# An antibody Fv against the internal head protein

The surface that this antibody covered on the internal head protein had three parts: a patch of strands bearing hydrophobic and charged side chains, one face of a helix, and nearby loops, one of them presenting a tyrosine and a lysine. All structures and binding effects described here were predicted by computer, and none was measured at the bench.

The target: MKTFNEFISESSGVKINKAVNQVIADILNLYNIDLTPHITLGNKRNFFIFNTSELDENQFNNIQRFANDKGLRHEPGGYKKYAIYLK

The starting design: VH: QVQLVQSGAEVKKPGSSVKVSCKASGGSFSDNTYSWVRQAPGQGLEYLGEVIVLIDELNYNKKFKGRVTITADKSTSTAYMELSSLRSEDTAVYYCARGDGTGRYVSNGLAYWGQGTMVTVSS VL: DVVMTQSPLSLPVTLGQPASISCRSSQSVLFFGAPNFLNWFQQRPGQSPRRLIYKASNRDSGVPDRFSGSGSGTDFTLKISRVEAEDVGVYYCMQFDFFPPTFGQGTKLEIK

Modelled complex:
Amino acid sequence: MKTFNEFISESSGVKINKAVNQVIADILNLYNIDLTPHITLGNKRNFFIFNTSELDENQFNNIQRFANDKGLRHEPGGYKKYAIYLK
Amino acid sequence: QVQLVQSGAEVKKPGSSVKVSCKASGGSFSDNTYSWVRQAPGQGLEYLGEVIVLIDELNYNKKFKGRVTITADKSTSTAYMELSSLRSEDTAVYYCARGDGTGRYVSNGLAYWGQGTMVTVSS
Amino acid sequence: DVVMTQSPLSLPVTLGQPASISCRSSQSVLFFGAPNFLNWFQQRPGQSPRRLIYKASNRDSGVPDRFSGSGSGTDFTLKISRVEAEDVGVYYCMQFDFFPPTFGQGTKLEIK
């Protein structure tokens, strides 16, 4: 079975920072929210951007809770996009 | 403090191109989004497109049918907008504008504006 | 594209009196219940636009407290509690919840 990092890299076609992959995996594991198909940023930096158009309010609230609990900065970016910044 | 200084006024013939520059100072150039907005004489504001320098993303208003090209030069902290195949209705003041400067794509609220560049298209 | 409709388009006001400008969007511009992507701009005669209000209701730094913004969803309002001579100009709402960002037609505020 492929690791989460291998799956995300193959699905997105974009090189993904391991720290960003871990945050995406933690959100999936904690809240059953798969952000992989929504990623809009290649992650050569310590943040990622995702499209929120297919997320419901509960999913979005849980993502914000996760970021707050981890002390991560996060904010909306316009055009239905949202960013989470790693420390 | 943030400043956006644009290139000077231009007079162009129909069918030609114009390239307007926007030199940014007062902050990190690479951490910001630079937008282009125009205003025809006596008219409202119209969004052309943007470069999100942080992620090298370009978004263009499809109304201009590919006539707009936006670029950024990190070494000179300068954004550019080129409008090709000029028509008389492209006569306008062209503004560059920048987000809030929090280091992100995410604030494209047009917090800071350049002084504008008048482009006149006449035969 | 999201259409932003302002009213009135022309707003003559007596000095010291209140002014109110309406902006309506063709689609809701709420982002998970919040109007994060609705801004107001002022353009004084001969000048570049200046952002006044962001996230529908937050004043920018240096904007007098006589300016206030309100609303959500599709209906937004900019109010000036007591109009001053320096408030002459054109006011625009803008949404950027959807690409492309779109502006209202503008409301020209004049002292009568």
């Amino acid at each position: 079975m492929k690791t989460f990092n291998e799956f995300i890299s193959e699905s997105s076609g974009v090189k993904i920072n391991k720290a960003v992959n871990q945050v995406i995996a933690d959100i999936l594991n904690l809240y059953n929210i798969d952000l992989t198909p929504h990623i809009t940023l290649g992650n050569k930096r310590n943040f990622f951007i995702f499209n929120t158009s297919e997320l419901d309010e509960n999913q979005f609230n849980n993502i914000q809770r996760f970021a707050n609990d981890k002390g991560l900065r996060h904010e909306p970016g316009g055009y239905k996009k949202y960013a989470i910044y790693l420390k | 403090q943030v400043q956006l200084v644009q290139s000077g006024a231009e007079v162009k013939k129909p069918g030609s191109s114009v390239k307007v520059s926007c030199k940014a100072s007062g902050g990190s150039f690479s951490d910001n989004t630079y937008s282009w907005v125009r205003q025809a004489p006596g008219q409202g504001l119209e969004y052309l497109g943007e470069v999100i320098v942080l992620i090298d993303e370009l978004n263009y208003n499809k109304k201009f049918k590919g006539r707009v090209t936006i670029t950024a030069d990190k070494s000179t902290s300068t954004a550019y907008m080129e409008l090709s195949s000029l028509r008389s209705e492209d006569t306008a003041v062209y503004y560059c504008a920048r987000g809030d400067g929090t280091g992100r794509y995410v604030s494209n609220g047009l917090a800071y504006w350049g002084q504008g560049t008048m482009v006149t298209v006449s035969s | 594209d999201v259409v932003m409709t302002q009213s009135p388009l022309s707003l003559p006001v007596t000095l010291g009196q209140p002014a109110s400008i309406s902006c309506r969007s063709s689609q809701s511009v709420l982002f998970f219940g919040a109007p994060n992507f609705l801004n107001w701009f002022q353009q004084r005669p001969g000048q570049s636009p200046r952002r006044l209000i962001y996230k529908a209701s937050n004043r920018d730094s240096g904007v007098p407290d006589r300016f206030s913004g309100s609303g959500s969803g599709t209906d937004f309002t900019l109010k000036i509690s007591r109009v001053e001579a320096e408030d002459v100009g054109v006011y625009y709402c803008m949404q950027f919840d959807f690409f492309p960002p779109t502006f209202g037609q503008g409301t020209k505020l004049e002292i009568k």

Numbering runs sequentially along each chain. Binder residues are marked VH or VL, and unmarked residues belong to the target. Each mutant was made from the best design so far, the parent, and compared with it.

## The helix face and the Y79 loop

We begin with VL F32H + VL D97I. VL F32 lay against the target's T52, L55, D56, E57 and F60, while VL D97 formed a salt bridge with K80 and backbone hydrogen bonds with Y79 and K80. This mutant was far inferior by the score. No reliable bound structure emerged, but chemistry suggested two possible costs: a smaller, more polar ring on a largely hydrophobic patch, and a lost charge pair.

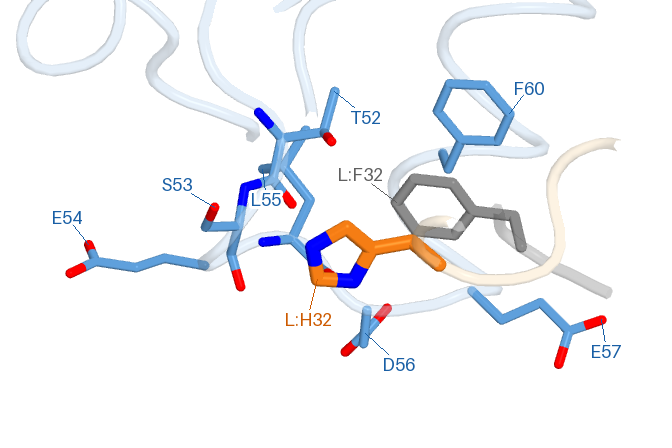
VL F32H is overlaid on the parent's pose, with the old side chain gray, the new one orange, and target residues including T52, L55 and F60 blue. Only one of the repeated predictions is pictured each time, with dashes for its possible hydrogen bonds; the text goes by what most predictions agree on, which may be fewer bonds.

Next came VL F31Y + VL N36V. VL F31 sat among T52, F60, P76, K80 and Y82, whereas VL N36 had no regular partner on the target. By the score, the pair fell far below the parent, and the binder could not be placed with confidence. An added hydroxyl may have suited that enclosed site poorly, though either swap could have contributed.

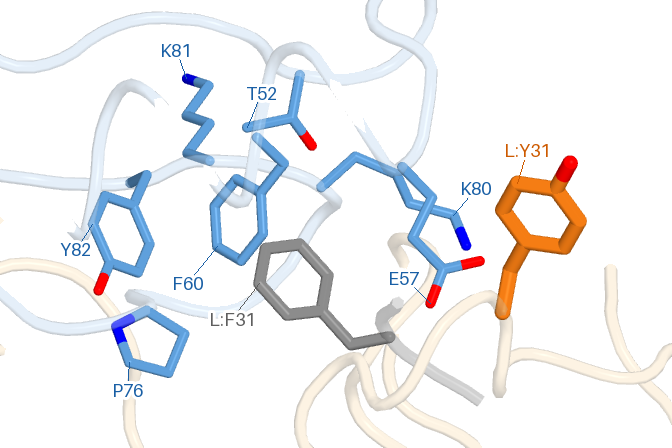
VL F31Y is laid onto the parent's pose among T52, F60, P76, K80 and Y82.

In VH E50L + VH T102V + VL L30H + VL F99D, two swaps concerned Y79, which was hydrogen-bonded to VH E50 and rested against VL F99. VH T102 only grazed R73 and E75, as VL L30 did K80. The result was far inferior by the score, with no dependable model of the complex. Stripping both a polar and an aromatic partner from Y79 was a plausible cause.

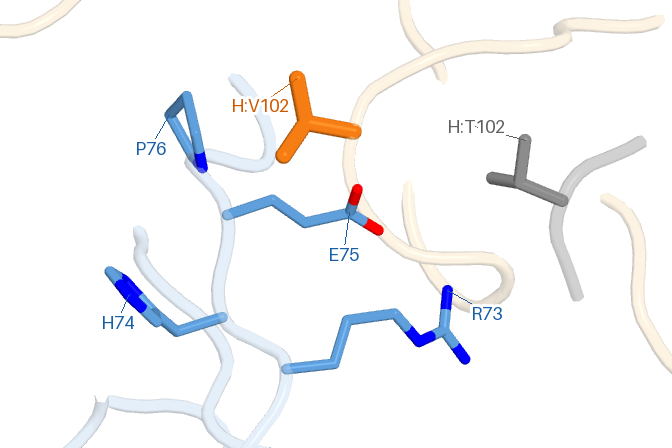
VH T102V is superimposed on the parent's pose near R73, H74, E75 and P76.

## The strand patch

With the starting design still the parent, we turn to VH L54Y + VH R104F. VH L54 touched R45 and F47. VH R104 lay against Y85 and formed a salt bridge with E75, but also sat near the like charge of R73. This mutant was superior by the score and became the parent.

VH Y54 rested on F47, and VH F104 on I49 and A83. New hydrogen bonds joined VH Y105 to K81 and, through backbone, VL L30 to K80. Aromatic packing on the hydrophobic strands or relief of charge repulsion may have helped, but neither swap was tested alone.

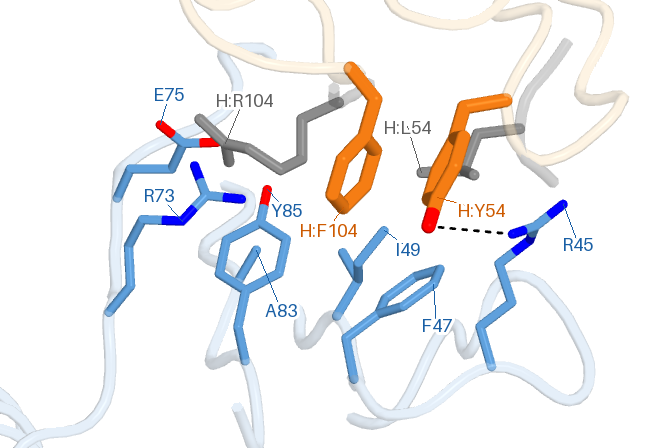
VH R104F and VH L54Y are shown with R45, F47, I49, R73, E75, A83 and Y85.

## The light-chain rings

Now consider VH Y54S + VL L30V + VL F32W + VL F99P. In that order, the old residues contacted F47, K80, the patch around L55 and F60, and Y79. The combination proved inferior by the score. VH S54 and VL V30 made no lasting contact, VL W32 traded T52 for D56, and VL P99 still touched Y79. Uncovering F47 was one likely cost among several.

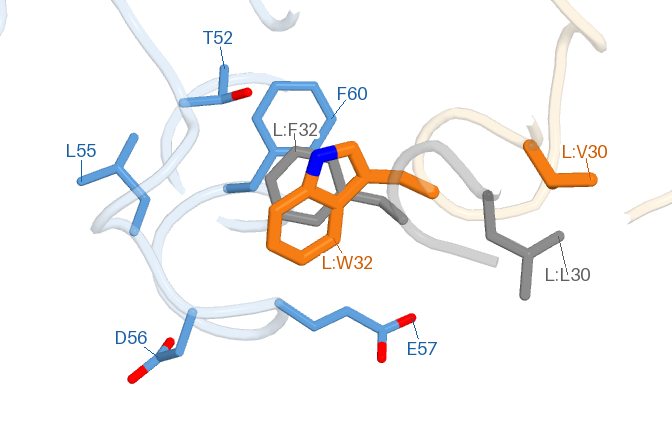
VL F32W and VL L30V appear with the target's T52, L55, D56, E57 and F60.

The single swap VL F99R replaced a ring that leaned on Y79. By the score, it was inferior to the parent. The arginine still reached Y79 but brought its positive charge close to K81, and the hydrogen bonds from VH Y105 and VL L30 disappeared. A neutral ring probably suited this lysine-bearing stretch better than another cation did.

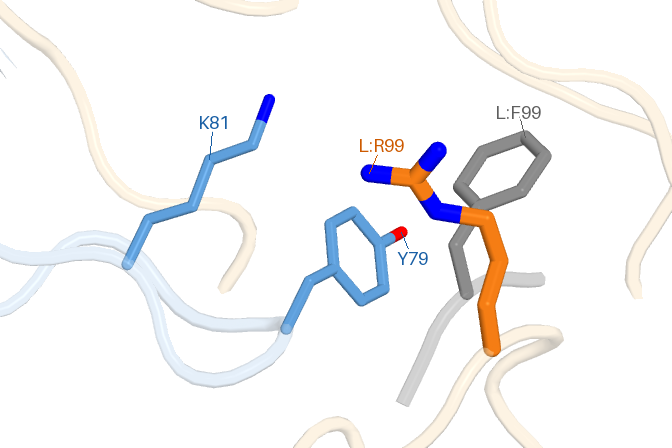
VL F99R is shown beside Y79 and K81.

VL F31Y was then tried alone, on the ring surrounded by T52, F60, P76, K80 and Y82. It came out inferior by the score. The tyrosine kept F60, P76 and Y82 but lost T52 and K80, and the same hydrogen bonds from VH Y105 and VL L30 were missing. Here a single hydroxyl was the whole difference, which suggested a snug site with a preference for a nonpolar ring.

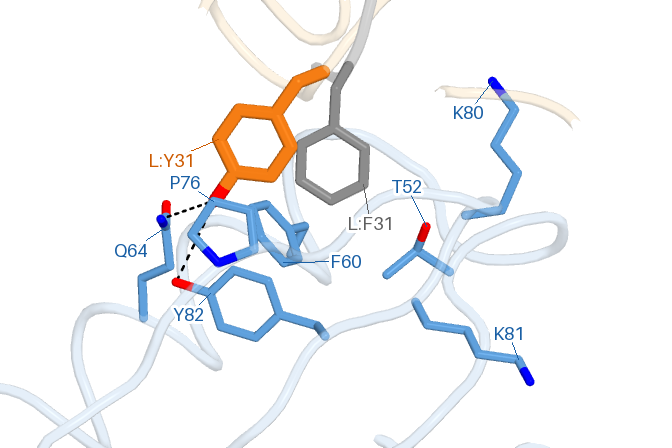
VL F31Y is drawn with T52, F60, Q64, P76, K80, K81 and Y82.

## Around Y79 and K81

VH E50M + VH E57W changed two glutamates, the first hydrogen-bonded to Y79 and the second salt-bridged to K81. The mutant was far inferior by the score, and its placement on the target was uncertain. Neither replacement offered a carboxylate, so the loss of one or both polar interactions was the likely reason.

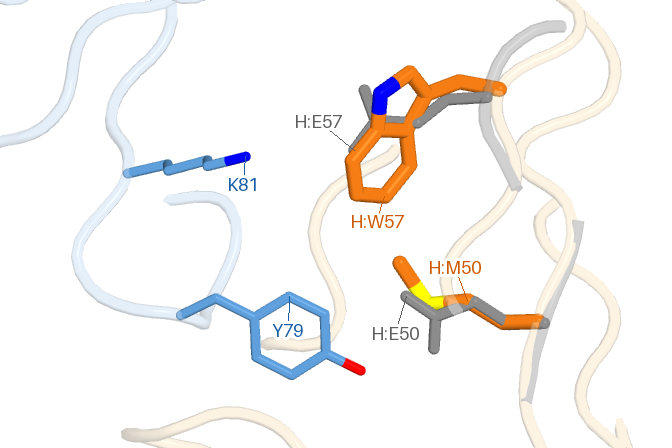
VH E57W and VH E50M are overlaid on the parent's pose next to Y79 and K81.

Another mutant carried VH Y105D + VH V106F + VL F32Y + VL F99W. VH Y105 had spanned I49, G77 and K81, and VH V106 had shared a backbone hydrogen bond with G77. Both VH V106 and VL F99 touched Y79, while VL F32 covered the patch around F60. The score marked this set as far inferior, and no trustworthy structure resulted. A charge against I49, or extra bulk around Y79, could have been responsible.

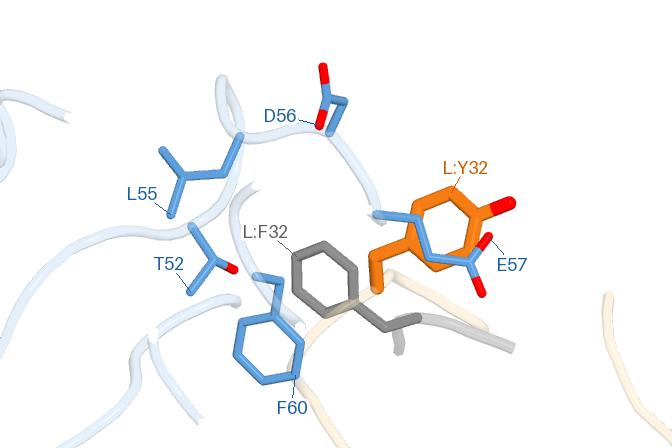
VL F32Y is set on the parent's pose with the target's T52, L55, D56, E57 and F60.

Then came VH Y54L + VL L30D + VL F31H + VL F99Y, at positions that touched F47, K80, the site between F60 and Y82, and Y79, respectively. It too was far inferior by the score, leaving no reliable contacts to inspect. A polar histidine at VL 31 may have met the same difficulty as tyrosine, although its share could not be separated out.

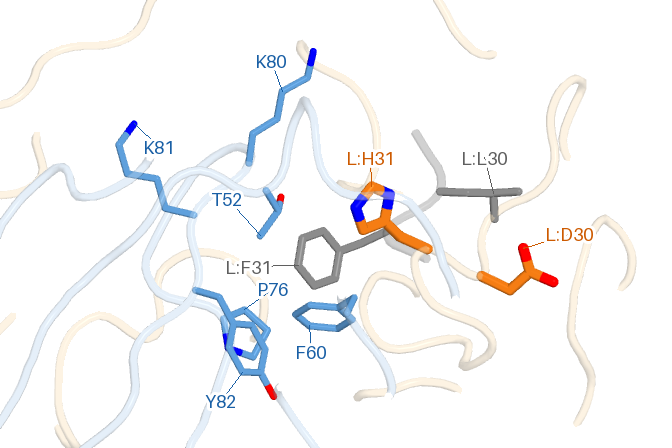
VL F31H and VL L30D are shown with T52, F60, P76, K80, K81 and Y82.

VH E57D + VH Y105K + VL F32Y + VL F98M altered two heavy-chain partners of K81, along with the light-chain rings on F60 and K80. By the score, this mutant was far inferior. The binder shifted on the target: VH D57 scarcely reached K81, VH K105 only brushed R73, E75 and Y85, and neither new VL residue held a contact. VH F104 also left I49. A shorter acid and a new positive charge near K81 may have helped unseat the interface.

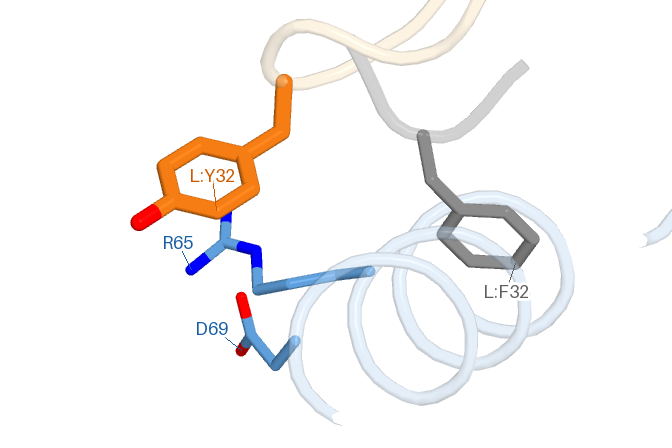
VL F32Y is shown near R65 and D69, with the parent laid onto the mutant's pose.

## CDR-H3 and the E75 strand

The parent still differed from the start only by VH L54Y + VH R104F when it received VH F104R + VH V106N + VL A34Q + VL F98E. VH F104 lay on I49 and A83, VH V106 contacted G77 and Y79, VL A34 had no consistent contact, and VL F98 rested on K80. This mutant was superior by the score, and all four swaps were carried forward.

VH N106 and VH Y105 each gained a backbone hydrogen bond to E75, and VL F32 picked up D56. VL E98 stayed against K80, the restored VH R104 only skimmed E75 and Y85, and VL Q34 remained unengaged. The bonds to E75, or an acid beside a lysine, could have explained the gain. Notice that the hydrogen bonds from VH Y105 to K81 and VL L30 to K80 were lost here too, so neither appeared essential.

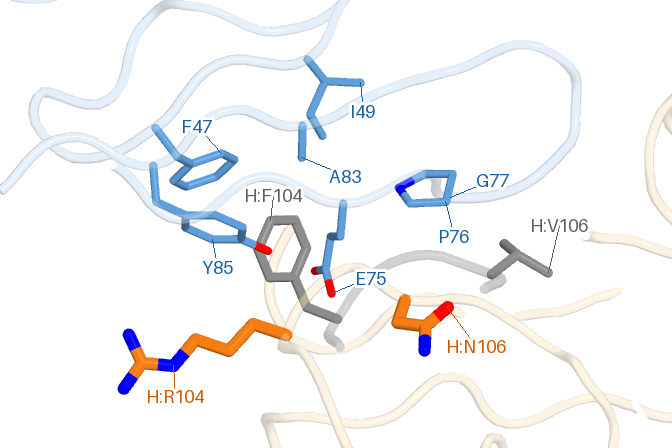
VH F104R and VH V106N appear with F47, I49, E75, P76, G77, A83 and Y85.

VH T102S removed a methyl group from a residue with no persistent target contact. The score was essentially unchanged, and the parent was kept. The serine only grazed E75, as might be expected of a peripheral position.

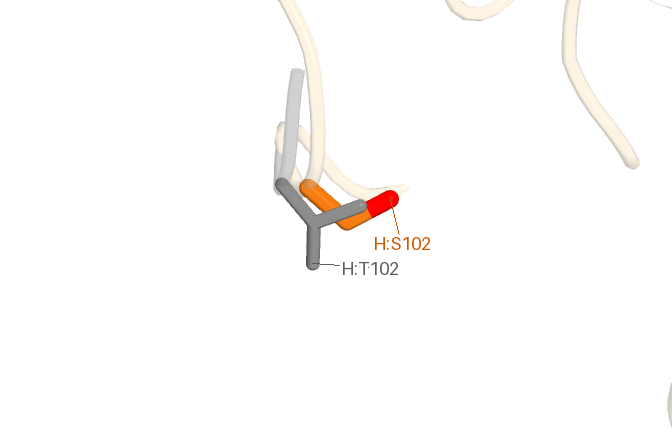
VH T102S is shown, with no target residue near enough to draw.

## CDR-L1 and its neighbours

VL P35V changed a loop proline that likewise made no regular contact with the target. The mutant was superior by the score and took over as parent. The valine found no partner either, but the adjacent VL Q34 gained a hydrogen bond to Q64 on the helix, while VH Y105 lost contact with K81 and VL F32 with D56. Removing proline's backbone constraint may have let the loop bring its glutamine within reach.

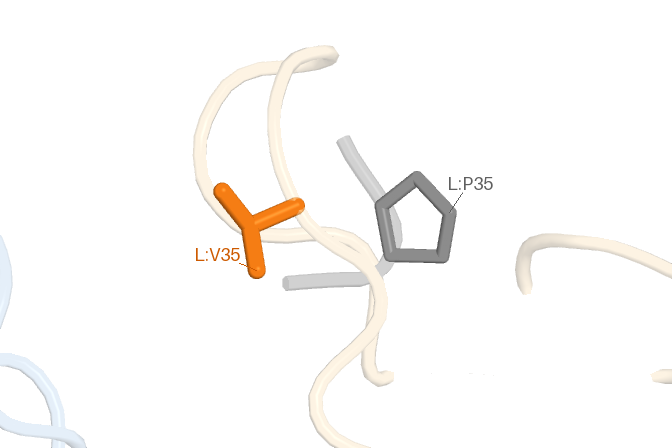
VL P35V is shown without target residues, none being close enough to include.

VH E50N + VL F37L + VL F96L + VL F99N changed three partners of Y79, together with VL F37, which lay over P76 and G78. The outcome was far inferior by the score, so the parent stood. All three replacements at Y79 kept contact with it, and VH Y47 added a hydrogen bond there, but VL L37 lost P76 and hardly reached G78. Losing three aromatic rings probably thinned the packing, though the contacts alone did not explain so large a drop.

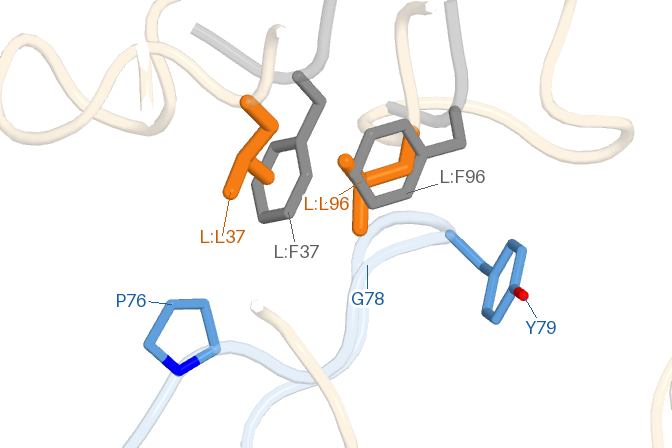
VL F37L and VL F96L are drawn with P76, G78 and Y79.

## The whole interface

The best design carried VH L54Y + VH V106N + VL A34Q + VL P35V + VL F98E. It was far superior to the start by the score, and its interface was predicted with confidence.

Its sequence: VH: QVQLVQSGAEVKKPGSSVKVSCKASGGSFSDNTYSWVRQAPGQGLEYLGEVIVYIDELNYNKKFKGRVTITADKSTSTAYMELSSLRSEDTAVYYCARGDGTGRYNSNGLAYWGQGTMVTVSS VL: DVVMTQSPLSLPVTLGQPASISCRSSQSVLFFGQVNFLNWFQQRPGQSPRRLIYKASNRDSGVPDRFSGSGSGTDFTLKISRVEAEDVGVYYCMQFDEFPPTFGQGTKLEIK

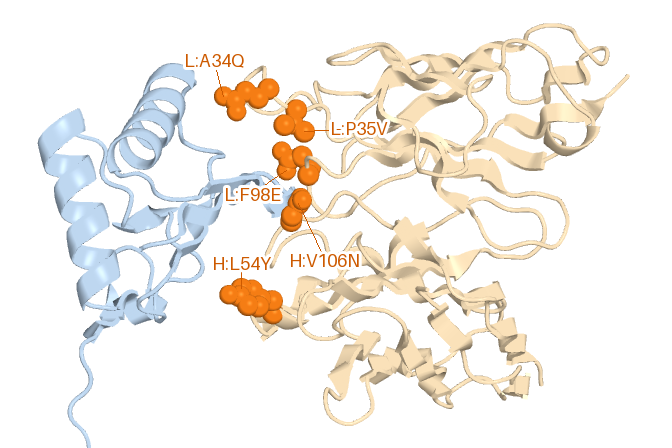
The final complex is shown with the target pale blue, the binder pale orange, and side chains that differ from the start as orange spheres.

So what did this target want from a binder? The predictions favored phenylalanines at VL 31 and VL 32 against the F60 region, at VL 37 over P76 and G78, and at VL 99 against Y79. Single swaps supported VL 31 and VL 99, while the evidence for the others came from combinations. On the strands, the favored design covered F47 with VH Y54 and VH I55, and I49 with VH Y105.

Around that packing, the predictions favored acids: VH E50 at Y79, VH E57 at K81, and VL D97 and VL E98 at K80. They also preferred valine to proline at VL 35, beside a glutamine able to reach Q64. They argued against a hydroxyl on the VL 31 ring, a positive charge at VL 99, and combinations that removed the acids facing Y79 and K81 or several of the light-chain rings at once.